A phenylalanine in a loop marked this site on a Knr4/Smi1-like domain-containing protein from Bacilli, alongside a helical face and several acidic loops. The structures and changes in binding described here were all computed, and none was confirmed by measurement.

The target sequence was: MKKYADLSITCKTGVSPQDLVDAEQLLGVQLDSQYKALVQLVNAPEFGEWLFYPVKDKRNLRKTFDDIVRNTKIAREFGLPEAFVVIAEDGTGDFLCMMSGQPQVYYQNHEQDSAEVIANDLKAFIERVA

The starting 82-residue minibinder was: ERHYLRYKGRHYEVEVEEDGLKVFIAYKLFKLLERLNERLRRTRDRGKREKLRRRIRSAEAQLDALLRDEEVKRKVREVPPQ

This is the structural model for those sequences.
Amino acid sequence: MKKYADLSITCKTGVSPQDLVDAEQLLGVQLDSQYKALVQLVNAPEFGEWLFYPVKDKRNLRKTFDDIVRNTKIAREFGLPEAFVVIAEDGTGDFLCMMSGQPQVYYQNHEQDSAEVIANDLKAFIERVA
Amino acid sequence: ERHYLRYKGRHYEVEVEEDGLKVFIAYKLFKLLERLNERLRRTRDRGKREKLRRRIRSAEAQLDALLRDEEVKRKVREVPPQ
């Protein structure tokens, strides 16, 4: 995962394993293993136009305010199934999501009610957009 | 958490708390509009520009409605330029 983390436009400090356990508990999901490895190397990474939400970092609560838990809870209020987590946005209202315990990356267009798989895993996604 | 944001030539201070859903949505709309307008300035393709304008108008309508909400008004106020 390190070579993919190195493609991030930003280099914010990665989160701890406990920060990830806390996020999983709050969301009621199992985060993807590639995603967990990525954010432990670099928090809130940026690839192309895609801005990943931070995982809340207890050492920097202010800078991780706009985190994966807040954004997923908002998406659930607007109809995202509870098995899904939003991981990134593209600055136009579209977002990426992943299903609990599954490796596929889904793209959600803000104008459509359906999401589509755009990569079989996070590494494949980063290779395409970075 | 206090954030300073620009919208339609005005400056706003937004105080977002842990449990303020409407205020957080307003904050996200401020940020979305900033990004959409920046993208529009860089976009030359006529069709892509029109899609961006539609998204901007939709986001503006949502934000304007929230700025009239009494809960949001307590946490979002117009301020001098920062």

The binder's first helix ran from target Phe65 and Ile74 across to target Glu49 and Thr92. Two binder strands also met Phe65, and the second helix reached target His110.

Leu32→Arg, the first step, greatly improved predicted binding and became the baseline. In the binder's first helix, leucine had rested against target Thr92, whereas arginine reached Gly93 too. Binder Arg35 gained hydrogen bonds to the backbone of target Glu49 and Asp90, and binder Arg55 gained one to target Asn109. A long, positive side chain probably suited these acidic surroundings.

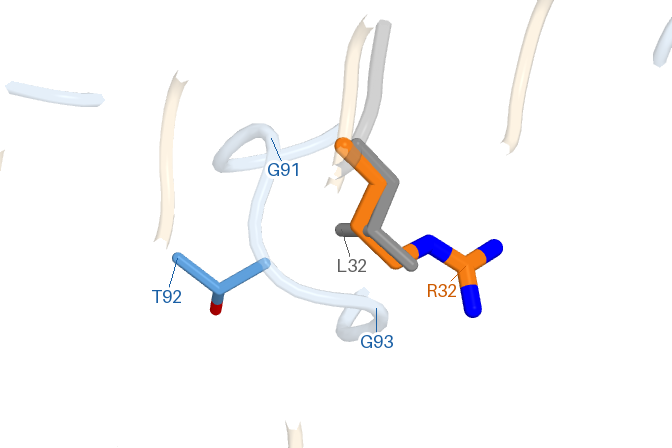
Leu32→Arg beside target Gly91, Thr92 and Gly93, with the old side chain gray, the new one orange and target residues blue. Each close-up shows one of several predicted models, with close polar atoms joined by dashes; the text counts only contacts that most of the models share.

The outcome of Arg39→Pro was a predicted loss of binding. This first-helix arginine had formed a salt bridge with target Glu49, hydrogen-bonded to the Asp90 backbone and touched Thr92. Proline kept no lasting contact and may also have distorted the helix.

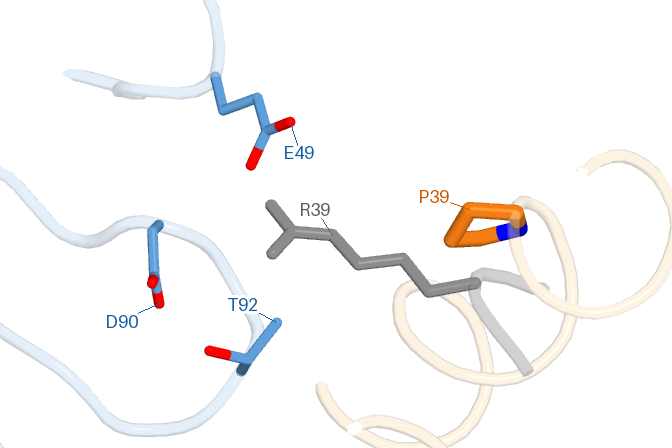
Arg39→Pro near target Glu49, Asp90 and Thr92.

With Arg32→His, modelled binding worsened sharply. The binder could not be placed reliably, so there were no new contacts to inspect. Histidine, shorter and mostly neutral, presumably could not replace arginine along target Thr92 and Gly93.

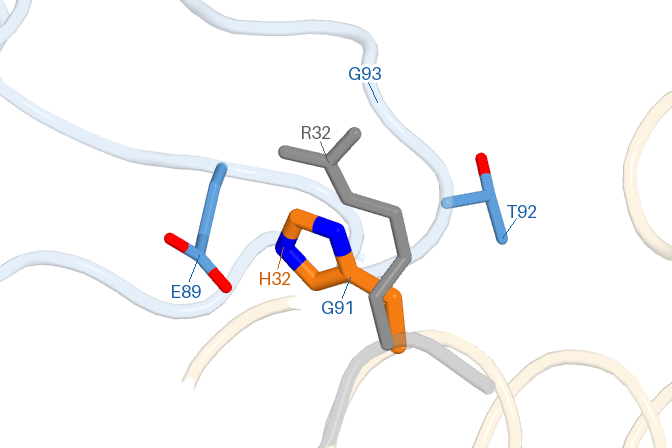
Arg32→His with target Glu89, Gly91, Thr92 and Gly93.

In silico, Arg32→Asn looked like a severe downgrade. Again no trustworthy arrangement emerged, suggesting that polarity without arginine's reach or charge was insufficient beside the target's Thr92 loop. Arg32 stayed.

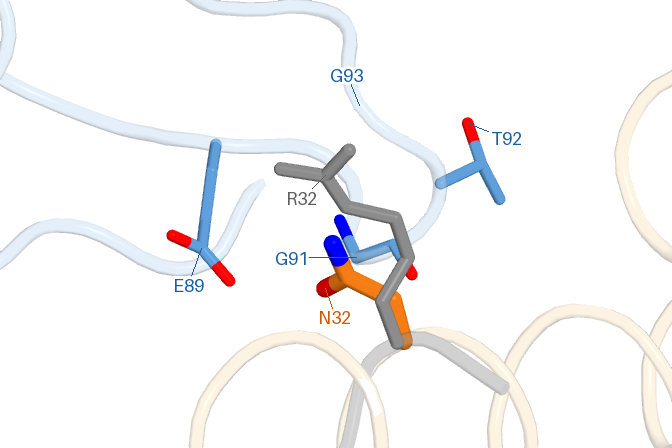
Arg32→Asn with target Glu89, Gly91, Thr92 and Gly93.

The model suggested that Leu21→Thr enhanced recognition, and it was carried forward. Both side chains, early in the first helix, leaned on target Ile74. Salt bridges from binder Glu18 to target Arg70 and from binder Arg55 to target Glu111 disappeared, so the contacts did not explain the gain.

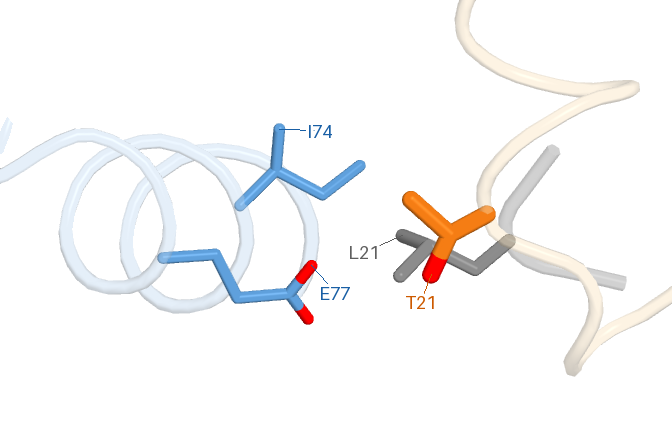
Leu21→Thr near target Ile74 and Glu77.

Once Glu1→Ser was made, the binder was expected to grip more tightly, and this became the baseline. Glutamate, on the first strand, had lain against target Arg62, while serine only grazed Arg62 and Phe65. Binder Asp19 gained a backbone hydrogen bond to target Arg70, so the benefit may have been indirect.

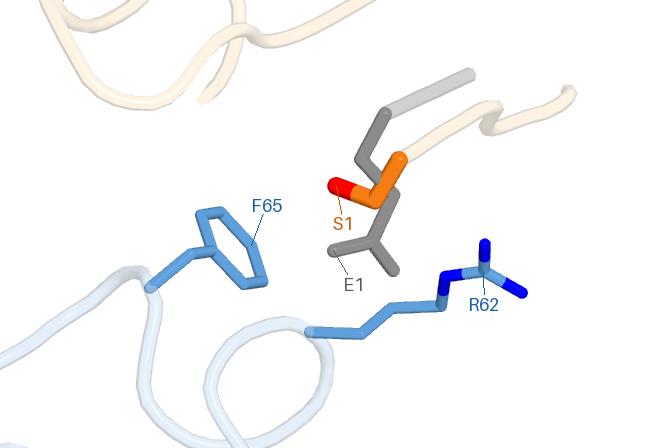
Glu1→Ser beside target Arg62 and Phe65.

What Tyr27→Ala did to predicted binding was reduce it. The first-helix tyrosine had packed against target Phe65, and alanine made no persistent contact. Backbone hydrogen bonds from binder Asp19 and Gly20 to target Arg70 also went, as did binder Arg55's bond to the target Thr92 backbone. The ring probably helped seat the helix.

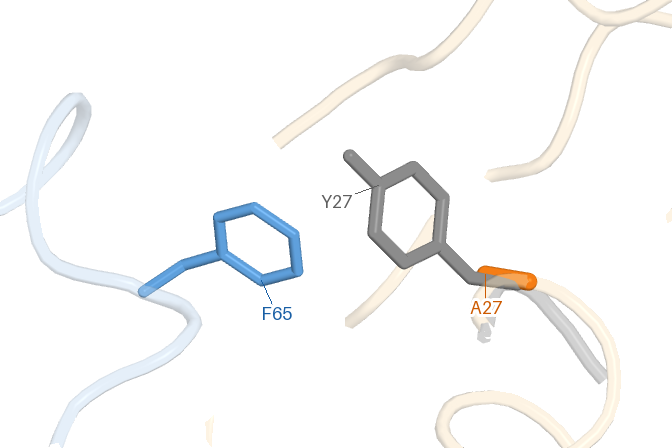
Tyr27→Ala next to target Phe65.

The computed result of Arg55→Ala was weaker binding. From the second helix, arginine had hydrogen-bonded to target Thr92, paired with Asp94 and Glu111, and rested on His110. Alanine merely brushed His110, and losing that polar network was the likely cost.

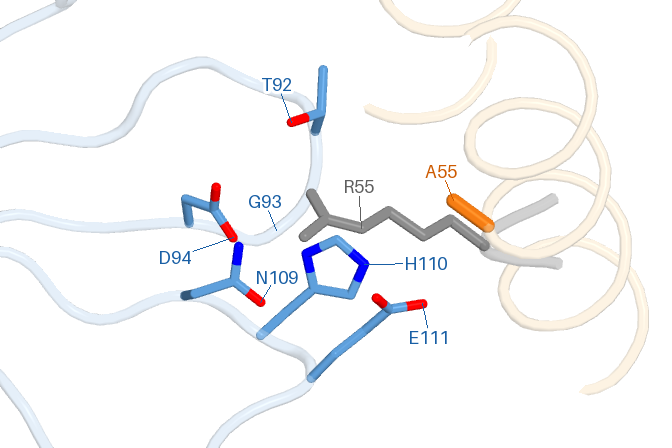
Arg55→Ala among target Thr92, Asp94, His110 and Glu111.

With Tyr27→Trp, predicted binding held about level, and the baseline kept tyrosine. Tryptophan preserved the contact with target Phe65 and added Asp66, while binder Lys28 traded its packing against Asp66 for a hydrogen bond to target Asn71. Either aromatic ring apparently served.

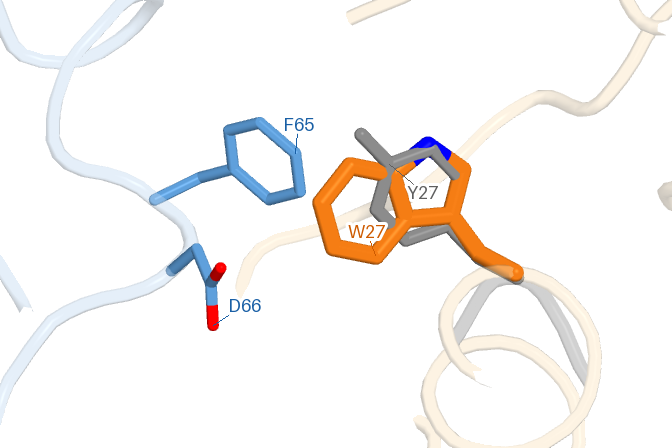
Tyr27→Trp beside target Phe65 and Asp66.

Checked computationally, His3→Tyr looked like a downgrade. Both rings, on the first strand, touched target Phe65, so the contacts offered no clear reason. The larger tyrosine may simply have fitted less comfortably.

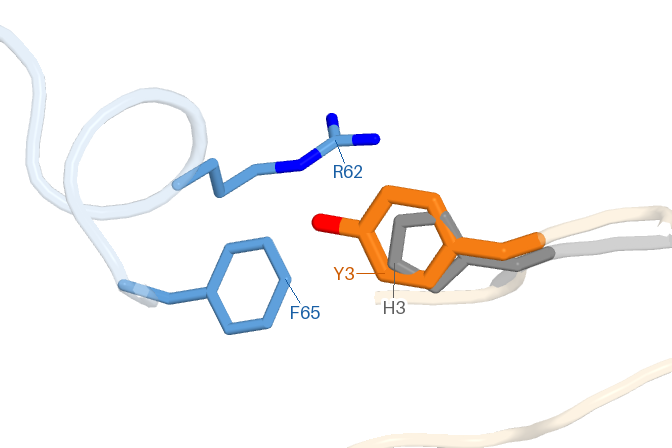
His3→Tyr near target Arg62 and Phe65.

The model indicated that Arg55→His greatly hindered recognition. Histidine touched and hydrogen-bonded to target His110 but gave up the links to Thr92, Asp94 and Glu111. Binder Arg35 also lost its bonds to the backbone of target Glu49 and Asp90, and binder Arg39 left Thr92. That wider disruption might explain why the penalty exceeded alanine's.

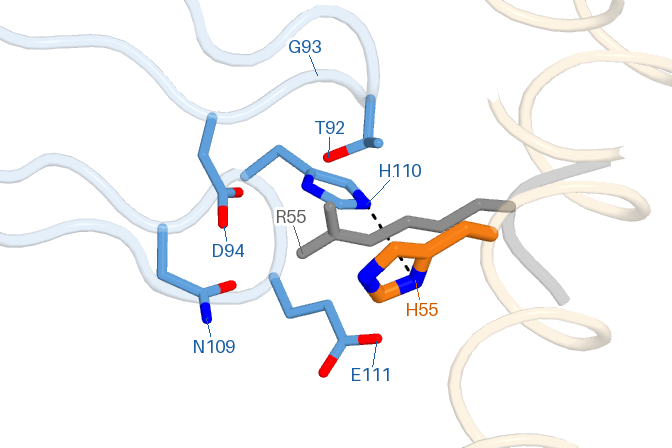
Arg55→His among target Thr92, Asp94, His110 and Glu111.

After Ile25→Tyr, the expected grip was far looser than the baseline's. The first-helix isoleucine had nestled against target Ile74 and Phe78, whereas tyrosine met Phe65, Asp66 and Arg70 with the binder docked differently. The hydrophobic patch probably could not accommodate the bulky ring in the original orientation.

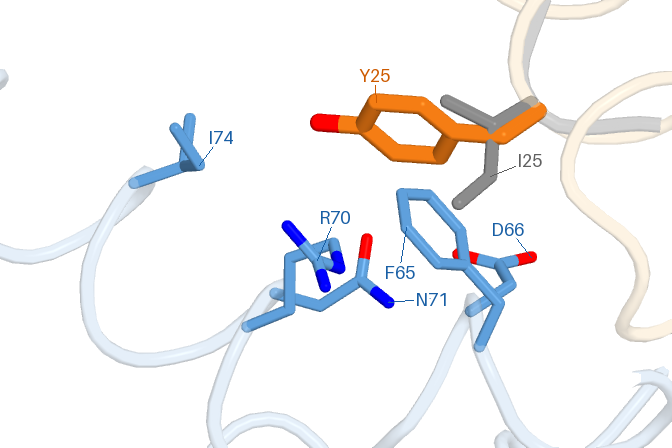
Ile25→Tyr with target Phe65, Asp66, Arg70 and Ile74, the old binder superimposed on the new pose.

Arg32→Tyr cut predicted binding heavily, even though tyrosine contacted target Gly91, Thr92 and Gly93 and hydrogen-bonded to the Thr92 backbone. Farther away, binder Asp19, Thr21 and Phe24 lost contacts with target Arg70, Ile74 and Asn71, respectively. Like leucine, histidine and asparagine, tyrosine lacked a full positive charge, which seemed to matter more than extra local contact.

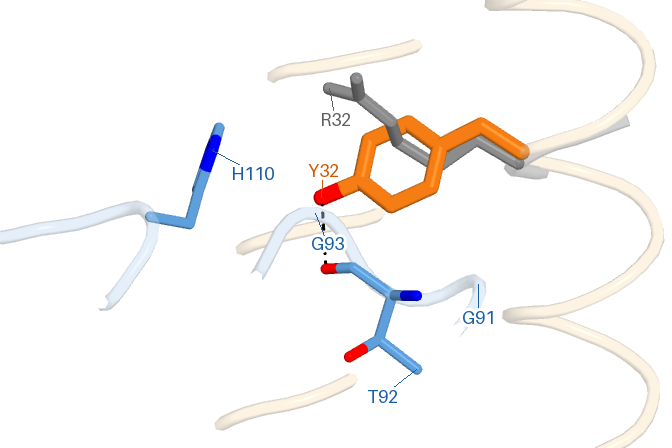
Arg32→Tyr beside target Gly91, Thr92, Gly93 and His110.

The outcome of Tyr27→Asp was a large loss of modelled binding. Aspartate found no stable partner and the binder shifted, separating its His3 from target Phe65 and its Glu17 and Asp19 backbones from target Arg70. Beyond removing the ring, the substitution may have introduced repulsion from target Asp66.

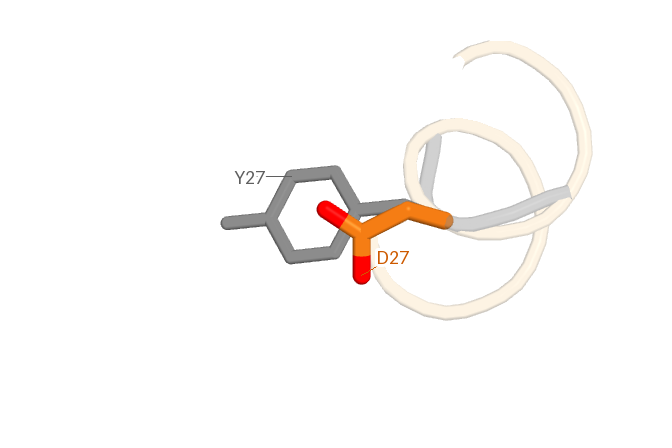
Tyr27→Asp, with the old binder superimposed on the new pose.

For Val16→Tyr, computed binding fell steeply. Valine, on the second strand, had touched target Phe65, and tyrosine added Arg70. However, binder Asp19 and Gly20 lost their backbone hydrogen bonds to that arginine, suggesting that the ring crowded it away from the binder's loop.

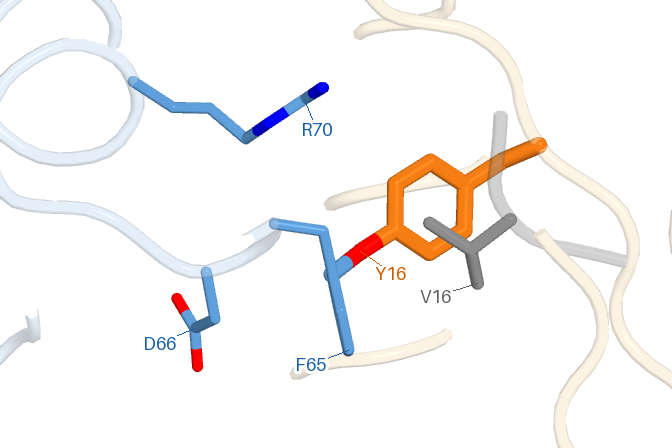
Val16→Tyr near target Phe65, Asp66 and Arg70.

In silico, Phe24→His came out as a step down. The first-helix phenylalanine had spanned target Phe65, Asp66, Arg70, Asn71 and Ile74. Histidine hydrogen-bonded to Asp66 and Arg70 and still touched Ile74, but let go of Phe65 and Asn71, while binder Thr21 left Ile74. The new polar bonds apparently did not repay the lost packing.

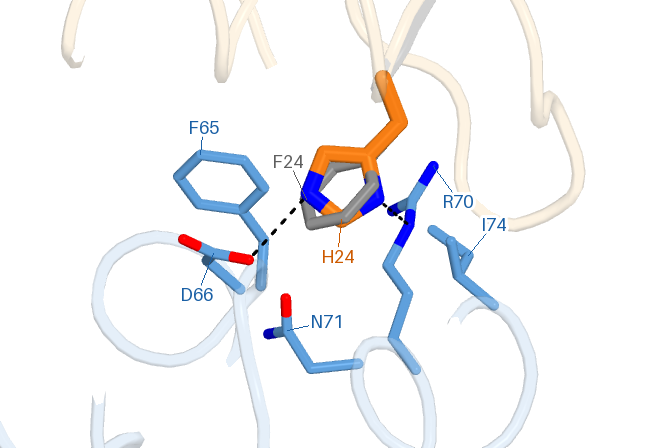
Phe24→His among target Phe65, Asp66, Arg70, Asn71 and Ile74.

The model suggested that Lys51→Asn left recognition essentially unchanged, and it was not adopted. Lysine, on the second helix, had only skimmed target Asn109 and Glu111. Asparagine hydrogen-bonded to Glu111, but a bond at the rim probably gained little over one to water.

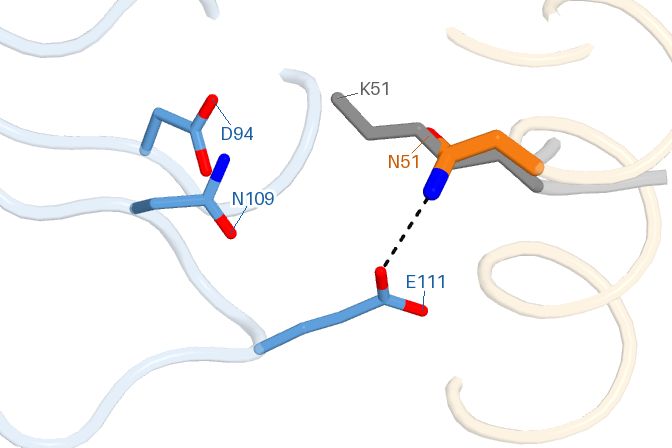
Lys51→Asn near target Asp94, Asn109 and Glu111.

Once Phe24→Glu was made, the predicted grip was far weaker, and no dependable complex emerged. The substitution removed the ring lying between target Phe65 and Ile74, and burying a carboxylate there, near target Asp66, would probably have been costly.

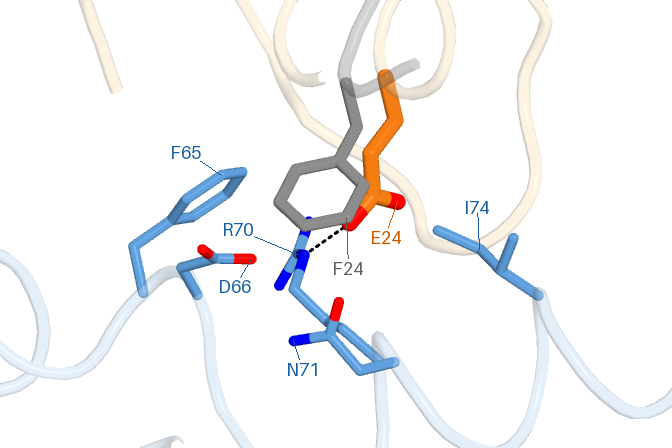
Phe24→Glu among target Phe65, Asp66, Arg70, Asn71 and Ile74.

The best design in the series carried Glu1→Ser/Leu21→Thr/Leu32→Arg and was predicted to bind far better than the start, with a confidently modelled interface. Its sequence was: SRHYLRYKGRHYEVEVEEDGTKVFIAYKLFKRLERLNERLRRTRDRGKREKLRRRIRSAEAQLDALLRDEEVKRKVREVPPQ

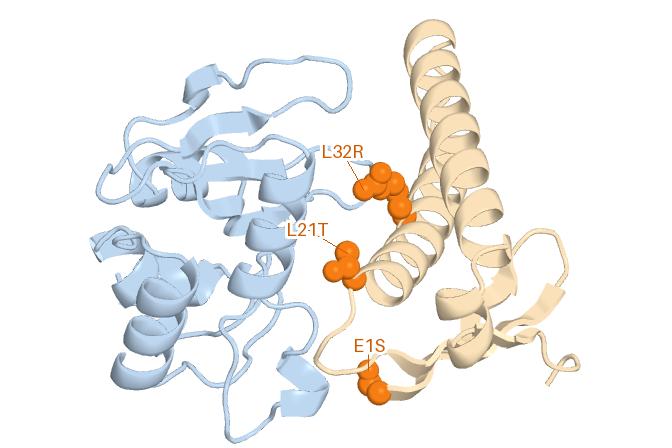
The whole final complex, with the target pale blue, the binder pale orange and side chains differing from the start as orange spheres.

Overall, the predictions favored a snug hydrophobic face joined to a set of arginines. Around target Phe65, Ile74 and Phe78, that meant binder Phe24, an aromatic tyrosine or tryptophan at 27, and the compact Val16, Ile25 and His3, with the binder's loop backbone free to bond to target Arg70. Binder Ser1 and Thr21 were also preferred, for less evident reasons.

Across the target's acidic loops, they favored arginine at binder positions 32, 39 and 55, supported by binder Lys28 and Arg35, which were never varied. They disfavored shortening or neutralizing those three arginines, putting tyrosine at 3, 16 or 25, and exchanging the rings at 24 or 27 for smaller or more polar side chains, above all acidic ones.